# Side chain by side chain: a nanobody for an E. coli leucine-rich repeat protein

The target was a leucine-rich repeat protein from Escherichia coli, possibly just one domain of it. The site spanned a row of strands, a neighbouring helix and the N-terminal loop.

Target sequence: MLPTSQLRPSGTFYSNSAETSAGIKSEITPTQIEEARAIGRLYIKDCDIEYLPQLPNEITSVTIENCNNLTTLTGLPVNTQNLSVINCEKLQITDIPSTVKIYILN

Starting nanobody (122 residues): QVQLQESGGGLVQAGDSLRLSCTTSGSIFSRNGMGWFRQAPGEEREFGASINWGGFTYYADSVKGRFTISRDNAKNTVYLQMNSLKAEDTAVYYCAAFGGIDPDGRIEDDYWGQGTQVTVSS

Backbone model:
Amino acid sequence: MLPTSQLRPSGTFYSNSAETSAGIKSEITPTQIEEARAIGRLYIKDCDIEYLPQLPNEITSVTIENCNNLTTLTGLPVNTQNLSVINCEKLQITDIPSTVKIYILN
Amino acid sequence: QVQLQESGGGLVQAGDSLRLSCTTSGSIFSRNGMGWFRQAPGEEREFGASINWGGFTYYADSVKGRFTISRDNAKNTVYLQMNSLKAEDTAVYYCAAFGGIDPDGRIEDDYWGQGTQVTVSS
Repeated sequence: MLPTSQLRPSGTFYSNSAETSAGIKSEITPTQIEEARAIGRLYIKDCDIEYLPQLPNEITSVTIENCNNLTTLTGLPVNTQNLSVINCEKLQITDIPSTVKIYILN
Repeated sequence: QVQLQESGGGLVQAGDSLRLSCTTSGSIFSRNGMGWFRQAPGEEREFGASINWGGFTYYADSVKGRFTISRDNAKNTVYLQMNSLKAEDTAVYYCAAFGGIDPDGRIEDDYWGQGTQVTVSS
């Protein structure tokens, strides 16, 4: 039997999500960014941020879900390989390098 | 399914060193990184160390300076060198592979090994 983690949102065991069960987060904390650097993945869910902070280059996979106030991705790391956008109706996906594999799920 | 196989655990005395290994099949199934977690009896699983695809390492404060994580991509193997072991390091150590993005754009689940026991006697 595979062990489980109490900090595992949406099937992950190391949380780097801006998600809570109680409500919508308004920021991505420095601690969350350092955790994302450690695993190379940032997952933002149910967050009302309007823009991404400048993200470290060690983050190569970014997933953004249900972030209704986010409009641009100017903070996306230059080494990004995968970008998944799930239900982000205001987000304009422009000026992203062609080397990034982009998934849009609405 | 991808399998993670840990090895290198055992019984040692305080101050000793051990090197844990974690070998994967299917190579690079996680493009985001690999890590080691540990769980002592009666406690929650805790983060120990990780290494991402680009080689960046991250350590819990309790092991920083004593443990070193590294990876050999040609062998699909992650190592945890544990020096200056303490009784408090006694735990089952689990290797983990952090899930990436599957071809449909969904976040994959993380994968876990079965764990290897490390016991440090005082």

Numbering runs sequentially along each chain, rather than by an antibody scheme. Every structure and binding outcome here came from computation, not measurement.

Initially, the nanobody's CDR2 lay by the target's helix (Arg37 to Ile39), and CDR3 reached across the strands. A script chose the substitutions, always to the nanobody, and each mutant was built on and compared with the best design so far.

## Phe56Trp

Phe56, in CDR2, packed against the target's Arg37, Ala38 and Glu58. With tryptophan, the model expected binding to fall. No reliable pose emerged, perhaps because the larger ring did not fit.

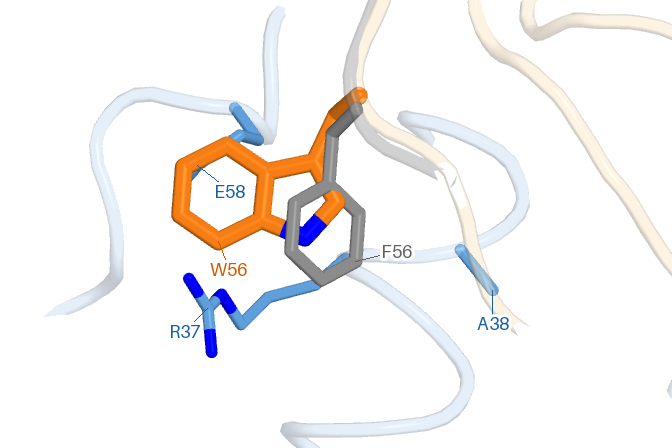
Phe56Trp on the earlier pose by target Arg37, Ala38 and Glu58, with the old side chain gray, the new one orange and the target blue. Only one of the repeated predictions is pictured each time, with dashes for its possible hydrogen bonds; a bond that most other predictions lack is treated as absent in the text.

## Asn32Lys, Trp53Phe and Gly105Arg

Asn32 (CDR1) grazed the target's Ile39, Trp53 (CDR2) rested on its Thr60, and the backbone of Gly105 (CDR3) hydrogen-bonded to its Ser84. My read on the prediction was a probable loss of affinity. The pose became uncertain, and no single substitution could be blamed.

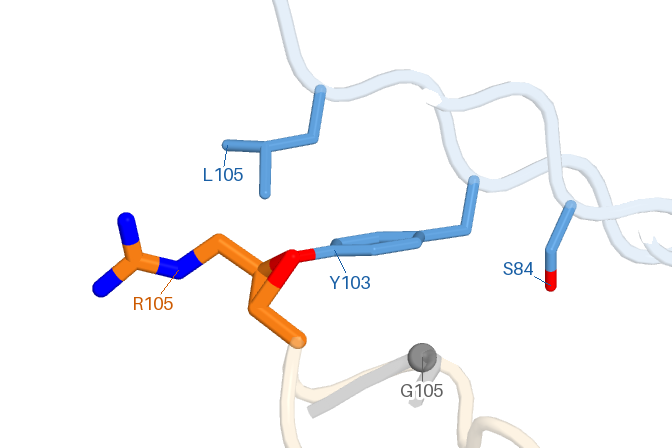
Gly105Arg near target Ser84, Tyr103 and Leu105.

## Asn52Thr

Asn52, in CDR2, hydrogen-bonded to the backbone of target Arg37 and leaned on Glu58. The mutant was predicted to bind better, and was kept.

Thr52 packed against target Ile39, a plausible partner for its methyl group. The nanobody's Asn32 gained a hydrogen bond to target Gly40's backbone and Trp53 met target Gln81, although Phe56 lost Arg37 and Ala38.

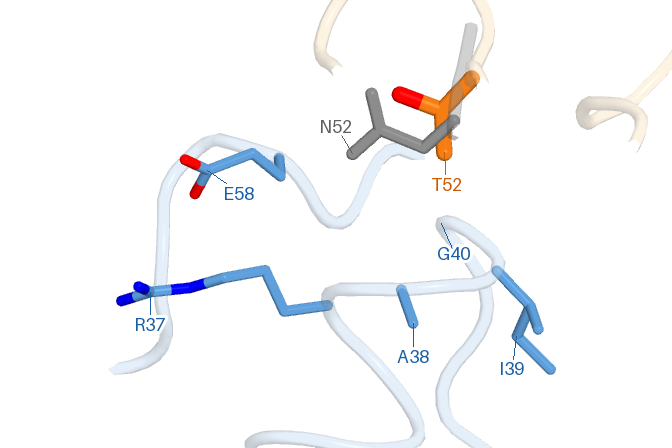
Asn52Thr beside target Arg37 to Gly40 and Glu58.

## Gly99Glu

Gly99, in CDR3, made a backbone hydrogen bond to target Arg41. The model expected glutamate to weaken binding sharply, and could not place the nanobody confidently. An acid near arginine sounds attractive, but there may have been no room for a side chain.

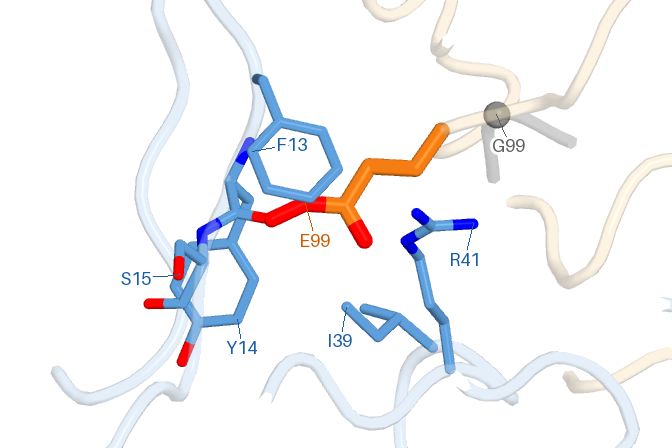
Gly99Glu near target Phe13, Tyr14, Ile39 and Arg41.

## Tyr58Thr

Tyr58, in CDR2, lay against target Ala38. I read the computed result as a probable gain in affinity, and threonine was carried forward.

Thr58 still touched Ala38, but the pose shifted. Phe56 regained target Arg37, while the recent Asn32 and Trp53 contacts disappeared. A smaller side chain may have let the loop settle differently against the helix.

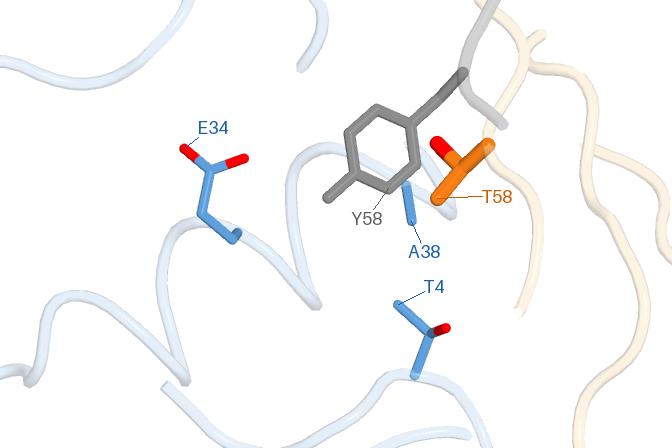
Tyr58Thr near target Thr4, Glu34 and Ala38.

## Phe98Ile and Asp110Gln

In CDR3, Phe98 packed on target Phe13 and Ile39. Asp110 lay along target Gly11 to Phe13, hydrogen-bonding to that backbone, and formed a salt bridge with Arg41. Predicted binding was far worse, with no dependable pose. Losing the ring, the charge or both could explain it.

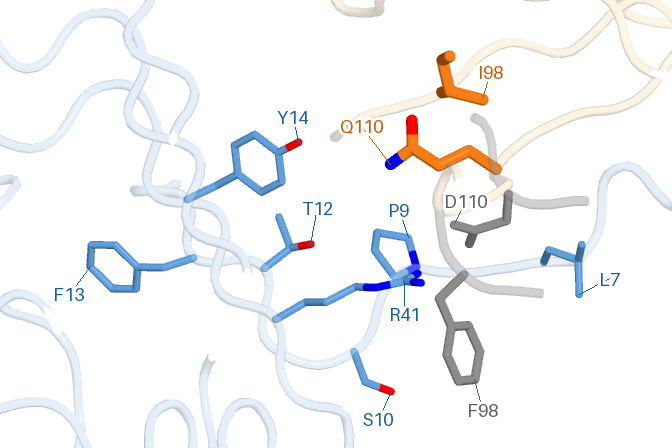
Phe98Ile and Asp110Gln near target Leu7, Thr12, Phe13 and Arg41.

## Phe29Tyr, Trp53Ser and Ile107Leu

Phe29 (CDR1) had no stable target contact, Trp53 only brushed target Gln81, and Ile107 (CDR3) packed against target Arg41 and Tyr43. The model expected binding to rise, and all three substitutions stayed.

The pose moved, but Tyr29 still lacked a steady partner, Ser53 skimmed target Thr60, and Leu107 kept isoleucine's partners. These contacts did not reveal which change helped.

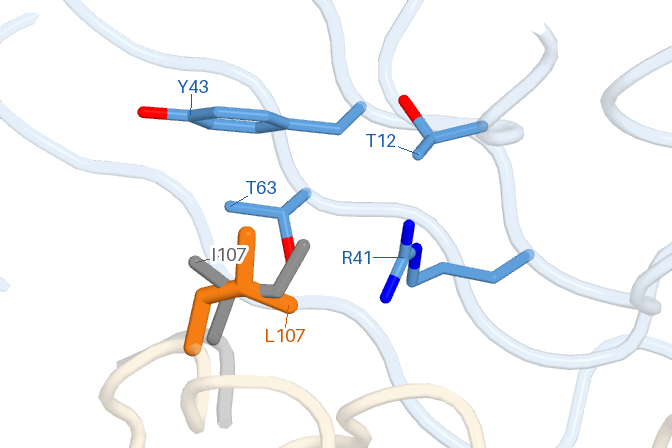
Ile107Leu near target Thr12, Arg41, Tyr43 and Thr63.

## Ile28Thr and Asp104Ser

Ile28 (CDR1) made no lasting contact, and Asp104 (CDR3) lightly touched target Tyr103 and Leu105. My read was a probable gain in predicted affinity, and this became the best design so far.

Neither position changed partners, so their contacts left the gain unexplained. The pose shifted again, and in this design the nanobody's Leu107 and Asp110 both engaged target Arg8.

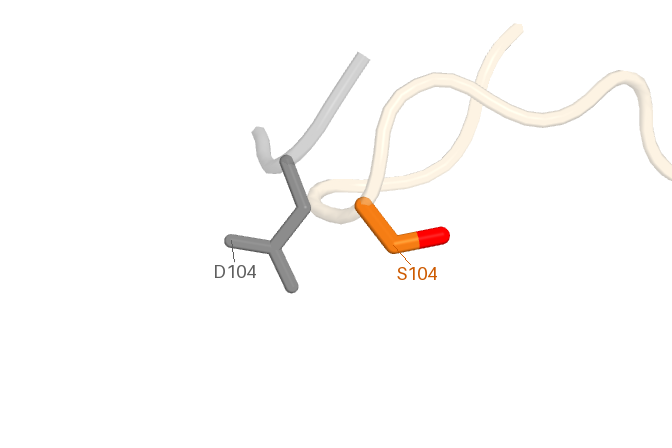
Asp104Ser, with no target residue close enough to draw.

## Gly105Glu

Gly105 still hydrogen-bonded to target Ser84 through its backbone. The mutant was modelled as a far weaker binder.

In the altered pose, Glu105 had no steady contact. The nanobody's Ile101, Arg106 and Leu107 also lost target Ser84, Leu105 and Arg41, respectively. Glycine probably permitted a close approach or backbone shape that glutamate could not.

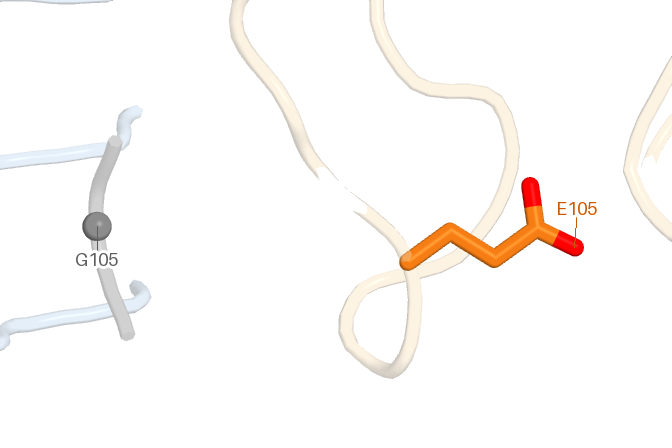
Gly105Glu with the old binder laid onto the new pose and no target residue within drawing range.

## Leu107Ser

Leu107 packed against target Arg8, Arg41 and Tyr43, and its backbone hydrogen-bonded to Arg8. With serine, the model expected binding to fall steeply.

Ser107 held nothing consistently. The nanobody moved, gaining hydrogen bonds to target Thr60 and Arg41 but losing Gly105's bond to Ser84 and Arg106's packing on Leu105. Serine was probably too small and polar to cover the arginine stems and tyrosine ring.

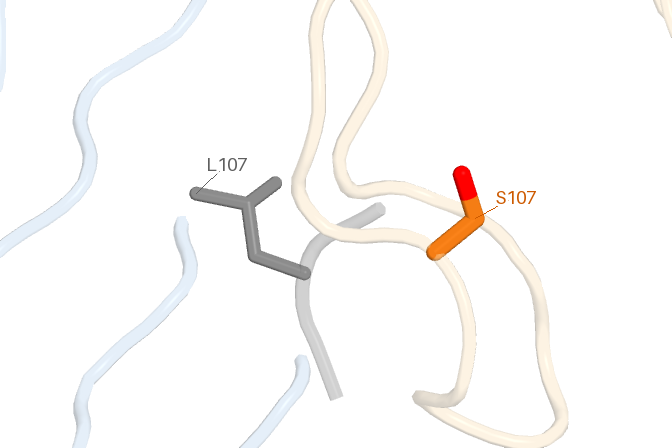
Leu107Ser with the old binder laid onto the new pose and no target residue near enough to show.

## Asp110Ser

Asp110 touched target Leu7 and Arg8, hydrogen-bonded to Arg8's backbone and salt-bridged Arg41. I read the prediction as a large loss of affinity. No convincing pose remained, suggesting that a hydroxyl could not replace the charged carboxylate.

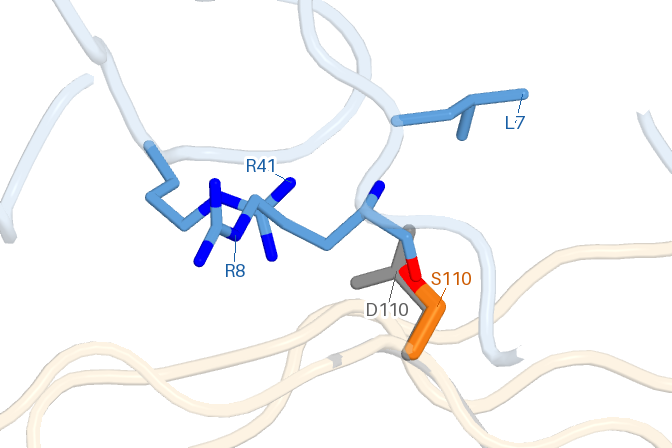
Asp110Ser on the earlier pose beside target Leu7, Arg8 and Arg41.

## Asp102Pro

Asp102, in CDR3, made only glancing contact with target Tyr103. Predicted binding was far worse with proline.

Pro102 did pack on Tyr103, and the nanobody's Arg31 and Ser53 gained hydrogen bonds. But as the pose shifted, Gly99 lost its bond to target Arg41, and Ile101 left target Asn82 and Ser84. Proline's rigid backbone may have reshaped the loop.

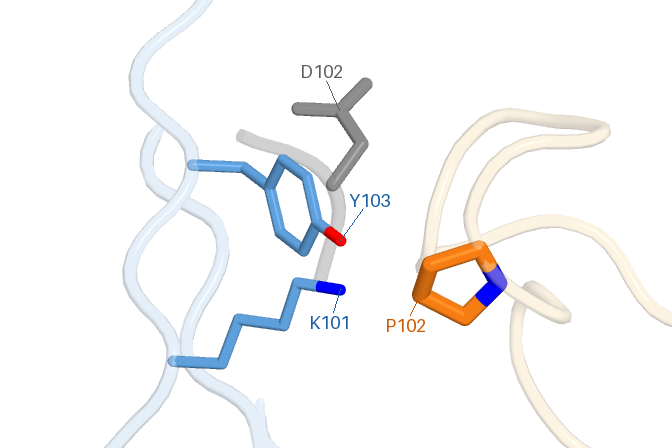
Asp102Pro near target Lys101 and Tyr103, with the old binder laid onto the new pose.

## Thr52Asn, Phe98Trp and Leu107Ile

Thr52 now only skimmed target Arg37 to Gly40 and Glu58. Phe98 packed on target Leu7 and Ile39, and Leu107 on Arg8, Arg41 and Tyr43. The model expected binding to drop sharply and found no trustworthy pose. Two substitutions restored starting residues and one enlarged a ring, but their effects could not be separated.

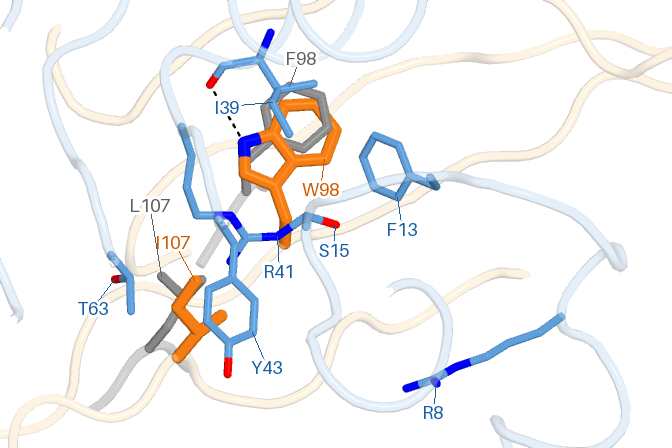
Leu107Ile and Phe98Trp near target Arg8, Ile39, Arg41 and Tyr43.

## Asp110Tyr

Asp110 linked the target's Arg8 backbone and Arg41 side chain. My read on the modelled tyrosine was a probable loss of affinity.

In a shifted pose, Tyr110 packed on target Tyr14, Ile39 and Arg41. Backbone hydrogen bonds to Arg41 came from Phe98 and Glu108 instead of Gly99. The new packing may have partly offset the missing salt bridge, since the predicted loss was milder than with serine.

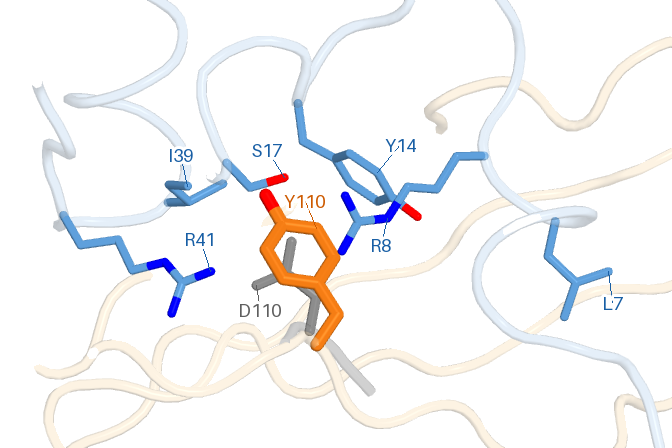
Asp110Tyr near target Leu7, Arg8, Tyr14, Ile39 and Arg41.

## Thr58Val

Thr58 rested against target Ala38. Valine was predicted to bind far worse, and gave no reliable pose. The two residues are almost the same shape, which points to threonine's hydroxyl, though packing on Ala38 did not explain why it would matter.

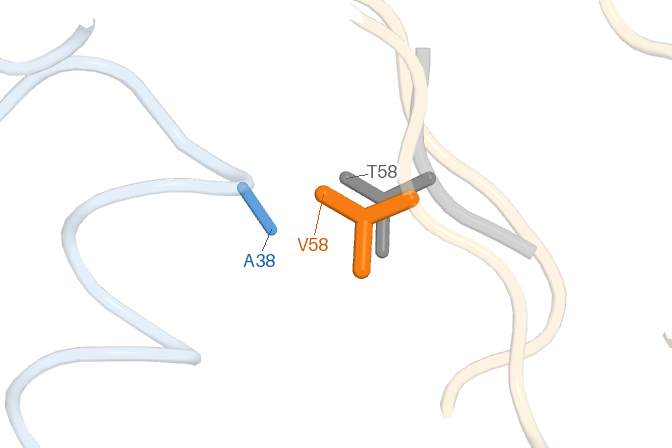
Thr58Val beside target Ala38.

## Gly99Leu, Asp102Asn and Leu107Arg

Gly99 hydrogen-bonded to target Arg41, Asp102 brushed target Tyr103, and Leu107 sat against Arg8, Arg41 and Tyr43. The model expected binding to fall a long way, and the pose was unresolved. Crowding at 99 or a positive charge between two target arginines could have contributed, but neither substitution was tested alone.

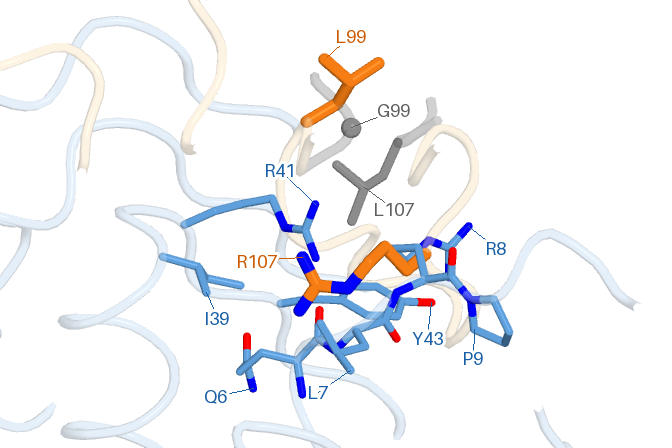
Leu107Arg and Gly99Leu on the earlier pose near target Arg8, Ile39, Arg41 and Tyr43.

## Phe56Asn

Phe56 packed against target Arg37 and Glu58. I read the computed outcome as a large loss of affinity, with no credible pose. Together with the tryptophan result, this suggested that a ring of about phenylalanine's size suited those long side chains.

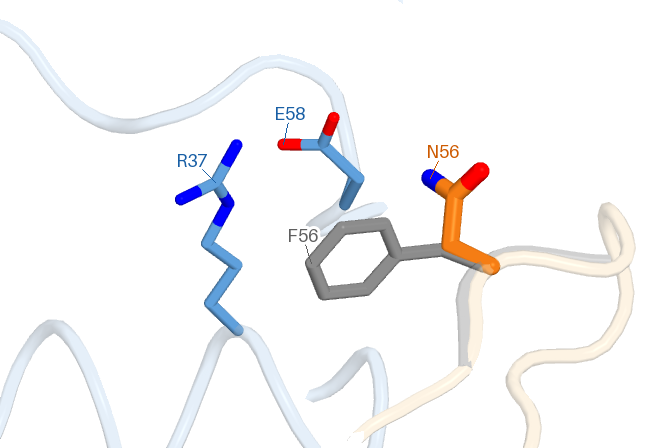
Phe56Asn on the earlier pose by target Arg37 and Glu58.

## Gly105Asp

Gly105's contact was its backbone hydrogen bond to target Ser84. Predicted binding was far worse with aspartate.

Asp105 found no stable partner. The nanobody shifted, picking up contacts with target Arg8, Pro9 and Tyr103 elsewhere, while Ile101 lost Asn82, Ser84 and Tyr103. As with glutamate, added bulk or charge probably disturbed the loop's fit.

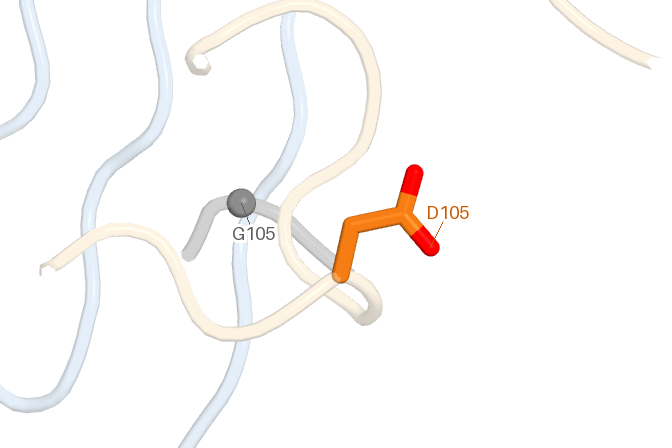
Gly105Asp with the old binder laid onto the new pose and no target residue close enough to appear.

## What this target wants from a binder

The best design overall carried Ile28Thr, Phe29Tyr, Asn52Thr, Trp53Ser, Tyr58Thr, Asp104Ser and Ile107Leu. It was predicted to bind far better than the starting nanobody, with a confidently modelled interface.

Final sequence: QVQLQESGGGLVQAGDSLRLSCTTSGSTYSRNGMGWFRQAPGEEREFGASITSGGFTTYADSVKGRFTISRDNAKNTVYLQMNSLKAEDTAVYYCAAFGGIDPSGRLEDDYWGQGTQVTVSS

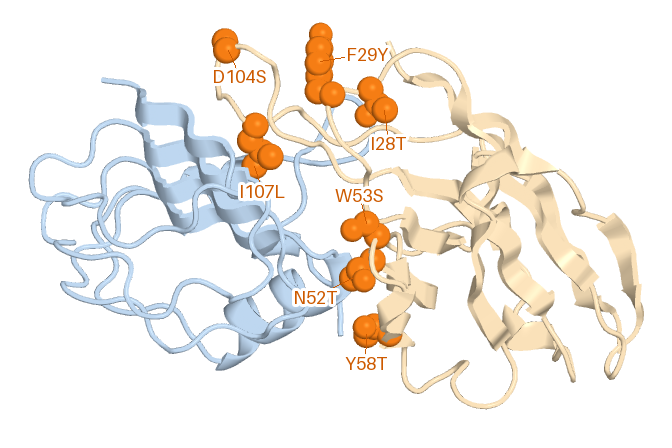
The final complex, with the target pale blue, the nanobody pale orange and the substituted side chains as orange spheres.

The predictions favored a CDR3 built around target Arg8 and Arg41, with aspartate at 110 for the salt bridge and a hydrophobic leucine at 107 that also reached Tyr43. They favored glycine at 99 and 105, where the nanobody's backbone bonded to target Arg41 and Ser84. Phe98 covered target Leu7 and Ile39, and Ile101 covered Asn82, Ser84 and Tyr103, though neither was tested alone.

At the target's helix, the model preferred phenylalanine at 56 and threonine at 52 and 58. The framework's Phe37, Arg45, Phe47 and Trp112, all untested, packed against the target's N-terminal loop.

The predictions argued against acidic side chains at either glycine, proline at 102, a small polar residue at 107, an uncharged one at 110, tryptophan or asparagine at 56, and valine at 58. New contacts elsewhere did not make up for disturbing the CDR3 anchors.